Fitting a helical minibinder to TRADD

The target is tumor necrosis factor receptor type 1-associated DEATH domain protein, or TRADD: MAAGSNGHEERVGSAYLFLESSIDKVVLSDVYAHPQKKVAVYRALRTALAESSQGPDVLQILKIHRSDPQLIMQLRFCGRQSCDRFLRAYREGALRATLQRCLAAALAQPSMLLQLELRAGAEQLDAWLTDEEHCVQTILAQKPDRLRDEELTELEDALSSLMVGSAGQSVNTGVTPAPSQSPAPSLLEEKPPPSTDQTFLFRGHPVVNRPLNLQDQQTFARSVGLKWRRVGRSLQRGCRALRDPVLDSLAYEYEREGLYEQAFQLLRRFVQAEGRRATLQRLVEALEENELTSLAEDLLGLVDSNSGLV

The starting binder is a helical design of 69 residues: SLEEFLRSALSFINDFIILFDFDEDDDDRAEEFKREMRENSDDPEAVERIFERFARIAERYRRRAERRR

This is the structural model for those sequences.
């Protein structure tokens, strides 16, 4: 019974699905750009993909590009089985049919006619659909190197609130705005956030404190390696959004994408939860707690002589 | 012909969107290039100038992609 586990390396793949309406009065790129219609269109796309893949967790939309007149959807596949299911639905026309129905409903159209194109990298897969192994291997050869776009994360949150809160949303009597979130006096959760103009000492050097930026996240993710979870536990003491279940979820959800992505997502969650209180000082302190002083020096620019080229 | 050049230029922009992982600002910029080219589709010098502006951006992305390898 040495290895009943199949949890070795499931490959993550990527493909792009191009969507264009054949109905001239409907331009999908313009419709998706419209704030009032964006959520409904995204919901339709998500629903159609979930129905066709038979697994909402194995196929994710990472980004939707508006490219007049089209929408171009970047999709992440987790494992071969998700590729197989998607490719079958695509080849058999089930995905196109579901997309047409969902978008017609979302846009209040009697019907939709869609032109679809599937690409993996530079290769258009539509001419190869009967060669299932070629399509699967081409998709799995494309390594998605991005997080889910922040816009899509916001859309997923909005849809989750709509699904749950639609029953509670009828509380519009102008009475109790939200009594359940007002027990502030009994919650001494956090000290006042540190000023972004404050300085702190790092090994005797004064350093200007500031909120974390994208480059800090990238530097951390590139170098922290296996210790990213330990850094996450140091950060959770001041950030409820990073409780153990979240750290476990990040480890599991991004396992196949690797340590860079897991670490990047950790800091992204930290920044999202703390806003301007997600500061350089807090990250540096967490790094020092975990004996990552060299990484702290890199973040602070104290040893970044190689990038000092003119 | 101008029409063939325009079609090729628009298709080239789509290739860059997917090959170089455009972010939202890049998408907006590419969409504006596509729209501007279409709006000037009867003026070959305008279309060429617009595509040349895009090509400078595309070259920056190509260099960035080479670093990530």
């Amino acid at each position: 019974m040495a290895a009943g586990s199949n949890g070795h390396e499931e490959r993550v793949g990527s493909a792009y699905l191009f969507l264009e309406s054949s109905i001239d009065k409907v331009v999908l790129s313009d419709v998706y750009a419209h704030p009032q219609k964006k959520v409904a269109v995204y919901r339709a796309l998500r629903t159609a993909l979930a129905e066709s893949s038979q697994g909402p967790d194995v196929l994710q939309i990472l980004k939707i590009h508006r490219s007049d007149p089209q929408l171009i959807m970047q999709l992440r596949f987790c494992g071969r089985q998700s590729c197989d299911r998607f490719l079958r639905a695509y080849r058999e026309g089930a995905l196109r049919a579901t997309l047409q129905r969902c978008l017609a409903a979302a846009l209040a159209q009697p019907s939709m006619l869609l032109q679809l194109e599937l690409r993996a990298g530079a290769e258009q897969l539509d001419a190869w659909l009967t060669d299932e192994e070629h399509c699967v291997q081409t998709i799995l050869a494309q390594k998605p190197d991005r997080l889910r776009d922040e816009e899509l994360t916001e859309l997923e949150d909005a849809l989750s609130s709509l699904m749950v809160g639609s029953a509670g949303q009828s509380v519009n009597t102008g009475v109790t705005p939200a009594p359940s979130q007002s027990p502030a006096p009994s919650l001494l959760e956090e000290k006042p956030p540190p000023s972004t103009d404050q300085t702190f000492l790092f090994r005797g050097h004064p350093v200007v404190n500031r909120p974390l930026n994208l480059q800090d996240q990238q530097t951390f993710a590139r170098s922290v390696g296996l210790k990213w979870r330990r850094v996450g536990r140091s950060l959770q003491r001041g950030c409820r959004a990073l409780r153990d279940p979240v750290l476990d979820s990040l480890a599991y959800e991004y396992e196949r994408e690797g340590l860079y992505e897991q670490a990047f997502q950790l800091l992204r969650r930290f920044v999202q939860a703390e806003g301007r209180r997600a500061t350089l000082q807090r990250l540096v302190e967490a790094l020092e707690e975990n004996e990552l002083t060299s990484l702290a020096e890199d973040l602070l620019g104290l040893v970044d002589s190689n990038s000092g080229l003119v | 012909s101008l029409e063939e050049f325009l079609r090729s230029a628009l298709s080239f922009i789509n290739d860059f969107i997917i090959l170089f992982d455009f972010d939202e600002d890049d998408d907006d910029r590419a969409e504006e290039f596509k729209r501007e080219m279409r709006e000037n589709s009867d003026d070959p010098e305008a279309v060429e100038r617009i595509f040349e502006r895009f090509a400078r951006i595309a070259e920056r992305y190509r260099r960035r992609a080479e670093r990530r390898r």

The site is built largely from the target's strands. They offer hydrophobic and aromatic side chains (Y16, F18, I72, L201, P206, V208), polar ones (H65, S67, Q70, T199) and positive charges (K63, R66, R119), while nearby loops add D68, G121, D145 and R146. The starting binder has no reliably modelled position on the target. Every structure and every effect on binding described here comes from computation, not experiment.

1. R68E reverses a charge near the end of the binder's third helix. With no trustworthy starting pose, the arginine has no known partner. Judged against the starting design, the change confers diminished predicted binding. The variant cannot be placed with confidence either, so there are no contacts to explain the loss. The starting design remains the current lead.

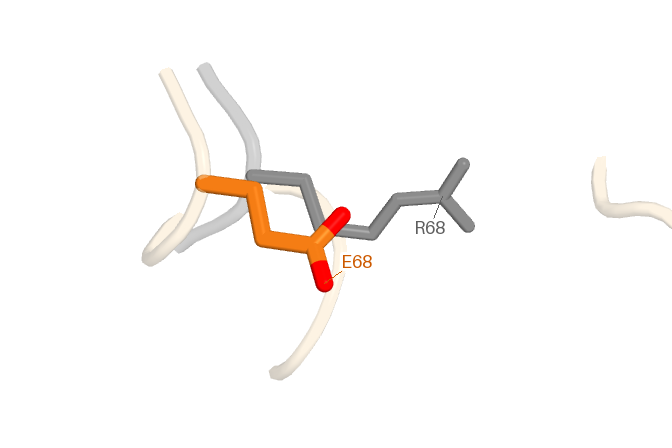
R68E, with the old binder laid onto the new pose, the old side chain in gray and the new one in orange; target residues, blue in these close-ups, are too distant to be drawn here. Each close-up shows one of several predicted models, with close polar atoms joined by dashes; the discussion ignores those that don't recur across predictions.

2. E31N replaces a glutamate in the binder's second helix, also without assignable contacts, with a shorter, neutral amide. The prediction is a far better binder. A confident pose appears, in which N31 hydrogen bonds to the backbone of the target's R66 and D68 and packs against its S67 and D68. Asparagine can both donate and accept hydrogen bonds, which suits an exposed stretch of backbone, and it probably also avoids repulsion between the old glutamate and D68. This variant becomes the current lead.

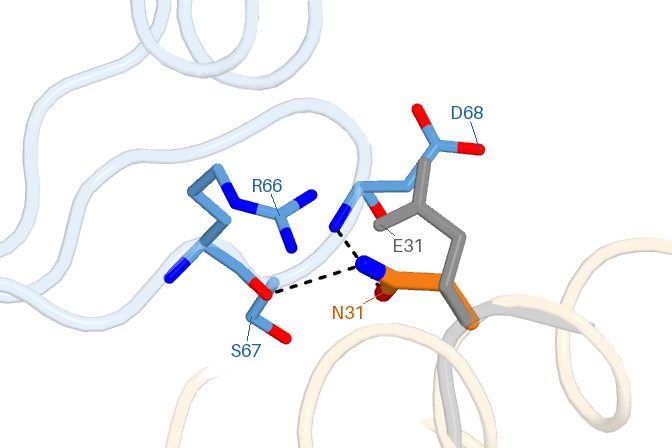
E31N beside the target's R66, S67 and D68, with the old binder laid onto the new pose.

3. R64M removes a positive charge from the binder's third helix, where the arginine has no lasting contact with the target. The sequence containing it is predicted to bind more loosely. Methionine finds no steady partner either, and the binder adopts a different pose. The contacts do not account for the result, and R64 stays.

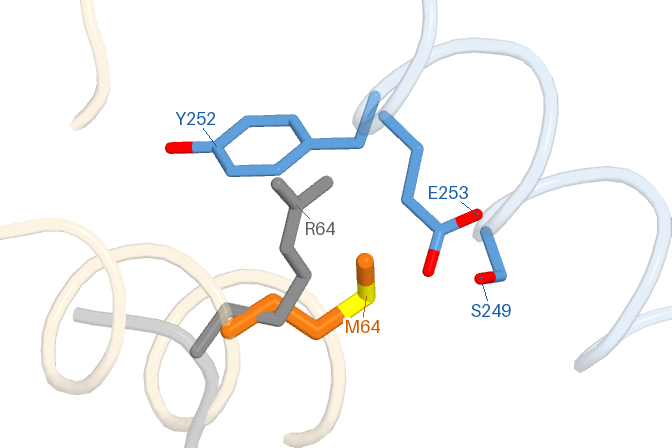
R64M with the target's S249, Y252 and E253, the old binder laid onto the new pose.

4. D23E lengthens an acid in the loop after the binder's first helix, and R60Q neutralizes a position in its third. D23 only grazes the target's K63, and R60 has no regular partner. Introducing the pair is expected to lower binding sharply. E23 still just brushes K63, Q60 makes no steady contact, and the pose shifts. Nothing in these contacts explains so large a drop, and neither change can be singled out. Both are discarded.

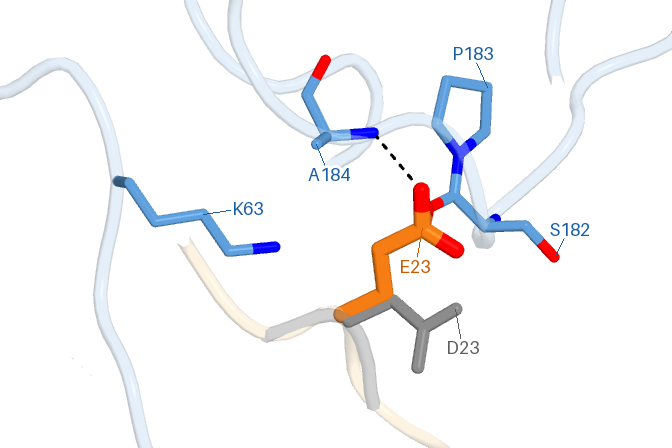
D23E near the target's K63, S182, P183 and A184, with the old binder laid onto the new pose.

5. D15K reverses a charge in the binder's first helix, and K34I puts a hydrophobic side chain in its second. D15 forms a salt bridge with the target's R119, while K34 hydrogen bonds to the target's S67 and the backbone of D68. The computed outcome is a large loss of binding. In a different pose, K15 brings its positive charge close to R119, and I34 merely rests against D68. Charge repulsion and lost hydrogen bonds are both plausible causes, though this variant cannot separate them. The current lead stands.

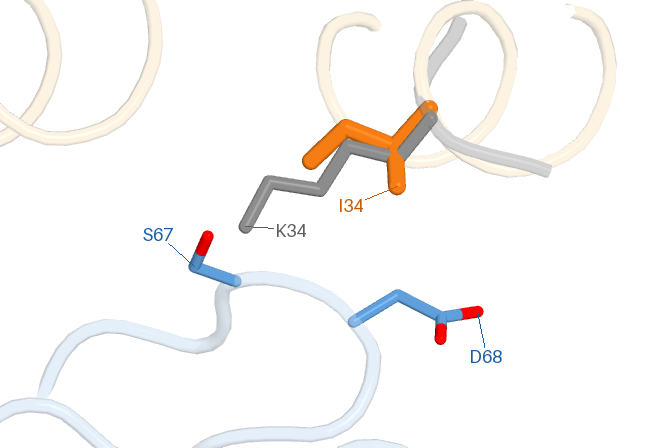
K34I next to the target's S67 and D68, with the old binder laid onto the new pose.

6. K34V swaps the same lysine, with its bonds to the target's S67 and D68, for valine. It comes with R67Y, at a position in the binder's third helix that has no steady target contact. Against the current lead, the pair confers greatly diminished predicted binding. The binder can no longer be placed with confidence. Both variants with a branched hydrophobic residue at position 34 fare badly, which suggests that the lysine's hydrogen bonds matter, although each carries a second change. Neither K34V nor R67Y is kept.

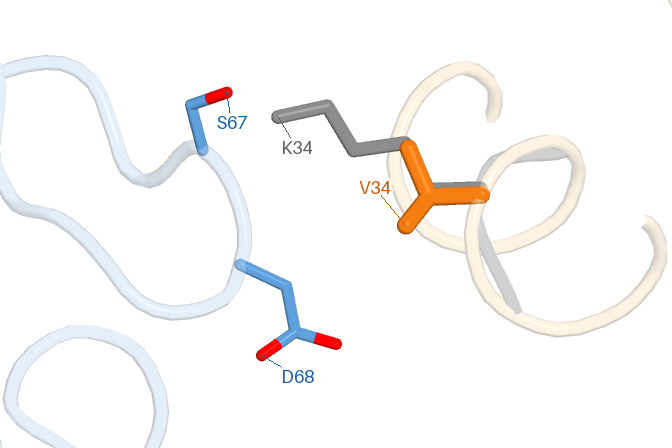
K34V by the target's S67 and D68, with the variant laid onto the earlier design's pose.

7. D27V changes a residue in the binder's second helix that packs against the target's H65 and R66 and hydrogen bonds to the R66 backbone. By the modelling, this is probably a neutral change. Valine keeps the packing on R66 but loses the hydrogen bond and the H65 contact, and the pose differs. The aspartate's bond seems dispensable, or else the new arrangement makes up for it. With no clear gain, the current lead keeps D27.

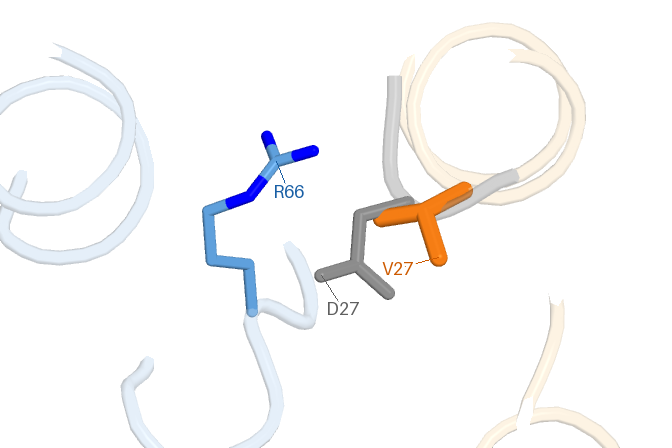
D27V against the target's R66, with the old binder laid onto the new pose.

8. R38M alters a position farther along the binder's second helix. The arginine holds the target's D68 in two ways, through a salt bridge to its side chain and a hydrogen bond to its backbone. The sequence containing R38M is predicted to bind much more loosely. Methionine has no lasting contact with the target, and the binder sits differently. It offers length but neither charge nor a hydrogen bond donor, so the lost grip on D68 is the likely cause. R38 is retained.

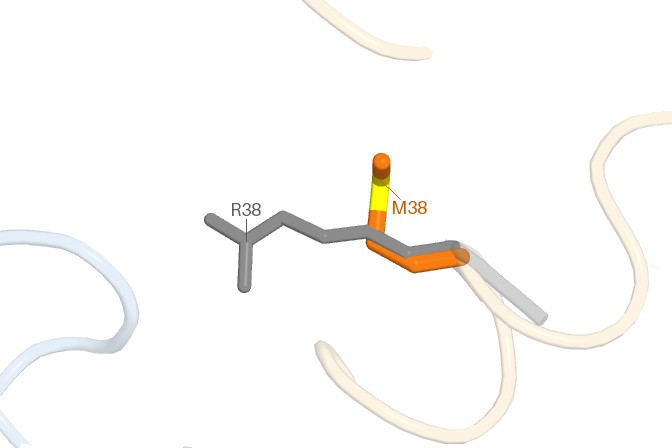
R38M, with the old binder laid onto the new pose and no target residue near enough to be drawn.

9. F12R and N14D in the binder's first helix arrive together with R67A in its third. Of the old residues, only N14 steadily touches the target, packing on F18 and I72 and hydrogen bonding to S67 and Q70. Introducing all three is expected to raise binding. In a new pose, D14 keeps the packing and the bond to S67 but loses the one to Q70, while R12 and A67 have no regular partners. The contacts offer no clear reason for the gain, and no one change can take the credit. All three enter the current lead.

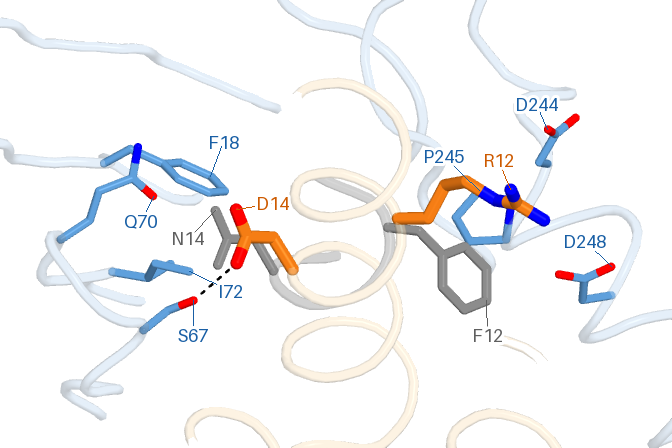
N14D and F12R with the target's F18, S67, Q70, I72, D244, P245 and D248, the old binder laid onto the new pose.

10. D15N neutralizes the binder aspartate that forms a salt bridge with the target's R119. I57H accompanies it, at a third-helix position without steady target contact. The computed outcome for engagement of the target is an improvement. The pose changes, N15 hydrogen bonds to R119, and H57 gains no lasting partner. Position 15 apparently does not need a negative charge: an amide can still accept a hydrogen bond from arginine, which the lysine tried earlier cannot. Either change could be behind the gain, and both are carried forward.

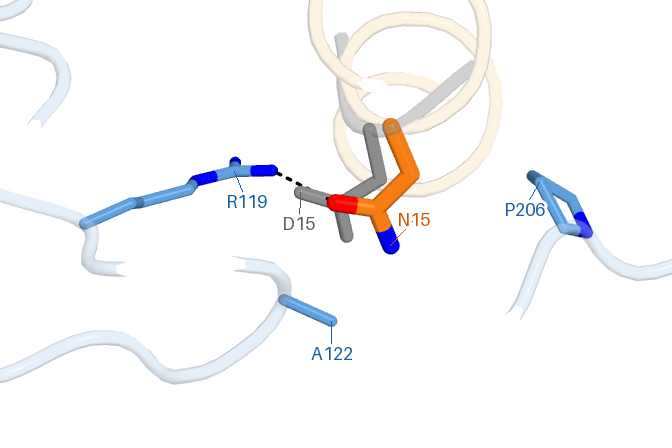
D15N among the target's R119, A122 and P206, with the old binder laid onto the new pose.

11. F16L trims an aromatic residue in the binder's first helix that packs on the target's P206. Judged against the current lead, it confers much weaker predicted binding. Leucine makes no steady contact, and as the pose shifts, the binder's L19 leaves the target's G121 and P206, and its I18 loses a backbone hydrogen bond to the target's Y16. The binder's D14 and D27 pick up packing on I72 and R66, while its E24 nears the target's like-charged E151. Aromatic rings stack well on proline, and this one probably keeps its neighbors seated too. F16 stays.

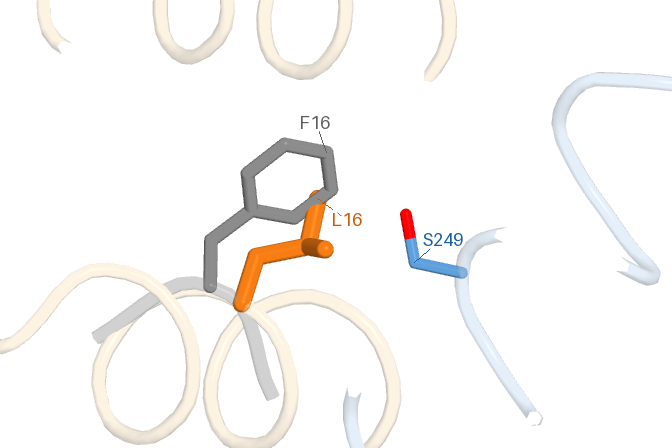
F16L and the target's S249, with the old binder laid onto the new pose.

12. S11D, R38H and R62M change a residue in each binder helix. S11 makes hydrogen bonds with the target's R119, one involving backbone; R38 grips the target's D68; and R62 packs on its L201. The predicted verdict is a worse binder. In a different pose, D11 forms a salt bridge with R119, H38 has no steady contact, and M62 lies against the target's R240 and R243 instead of L201. Losing the hold on D68 may again be costly, as with R38M, but the three effects cannot be untangled. None is adopted.

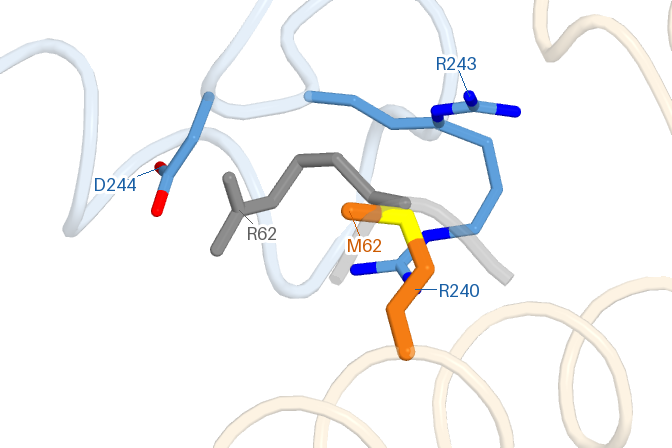
R62M beside the target's R240, R243 and D244, with the old binder laid onto the new pose.

13. F5Y adds a hydroxyl to a first-helix binder residue with no steady target contact. D21E lengthens a loop residue that packs on the target's R146 and forms a salt bridge with it. The sequence containing both is modelled to bind more loosely. Y5 finds no partner, and E21 loses R146 and ends up near the target's negative D145. The pose shifts: the binder's D14, I18 and D27 gain contacts with I72, R119 and H65, but its F16 and L19 come off P206, and L19 also leaves G121. The longer acid may overshoot its partner, though F5Y could contribute. The current lead is unchanged.

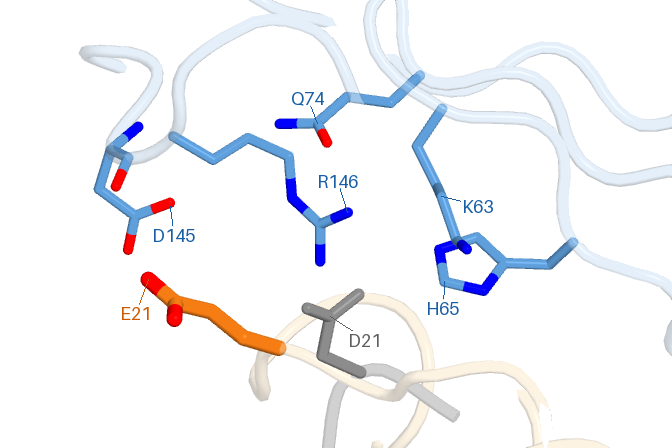
D21E among the target's K63, H65, Q74, D145 and R146.

14. F5M replaces that same binder phenylalanine, which has no regular target partner, with a flexible hydrophobic side chain. Introducing it is expected to leave binding about as it is. M5 likewise makes no steady contact, and the binder's E24 approaches the target's E151 with no evident penalty. The interface does not appear to depend on a ring at position 5. The current lead keeps F5.

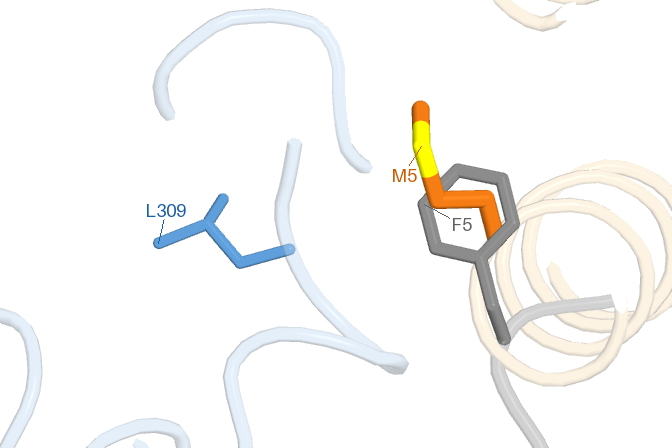
F5M near the target's L309.

The best design overall comes from variant 10 and carries F12R, N14D, D15N, E31N, I57H and R67A. It has a confidently modelled interface and is predicted to bind far better than the start: SLEEFLRSALSRIDNFIILFDFDEDDDDRANEFKREMRENSDDPEAVERIFERFARHAERYRRRAEARR

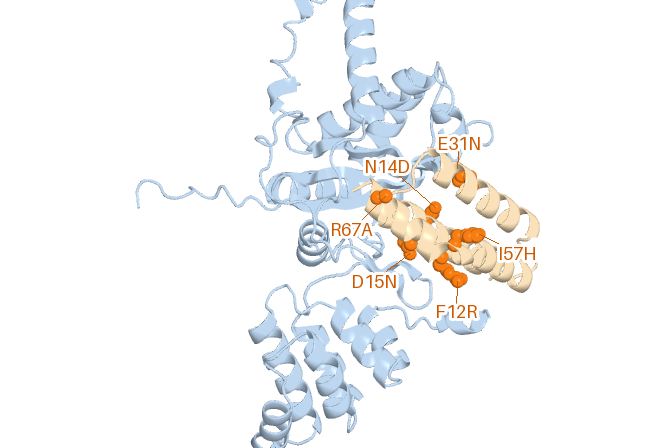
The whole final complex, with the target in pale blue, the binder in pale orange and the side chains that differ from the start as orange spheres.

So what does this target want? The predictions favor a hydrophobic face on the binder's first helix. An aromatic F16 sits on the target's P206, with L19 and F20 alongside covering G121, V208, T199 and L201. The binder's I18 packs on the target's Y16, F18 and I72, and its I17 on H65. At the edge, the binder's S11 and N15 hydrogen bond to R119, and its D14 to S67.

Along the second helix, the predictions favor polar side chains matched to the target's R66, S67 and D68. The best supported are a neutral asparagine at binder position 31 and an arginine at 38, with the lysine at 34 probably important too. The binder's E24 and D28 pair with R66, its short D21 with R146 and its R69 with D145, while A58 and R62 rest on L201. Of these, only D21 and R62 are varied, and never alone.

The predictions argue against a glutamate at binder position 31, leucine in place of the ring at 16, and giving up the arginine at 38. Less certainly, they also disfavor a positive charge facing R119, a branched hydrophobic residue at 34 and a longer acid at 21. Positions 5 and 27 each tolerate a substitution, but R64M shows that even a residue with no steady target contact can affect predicted binding.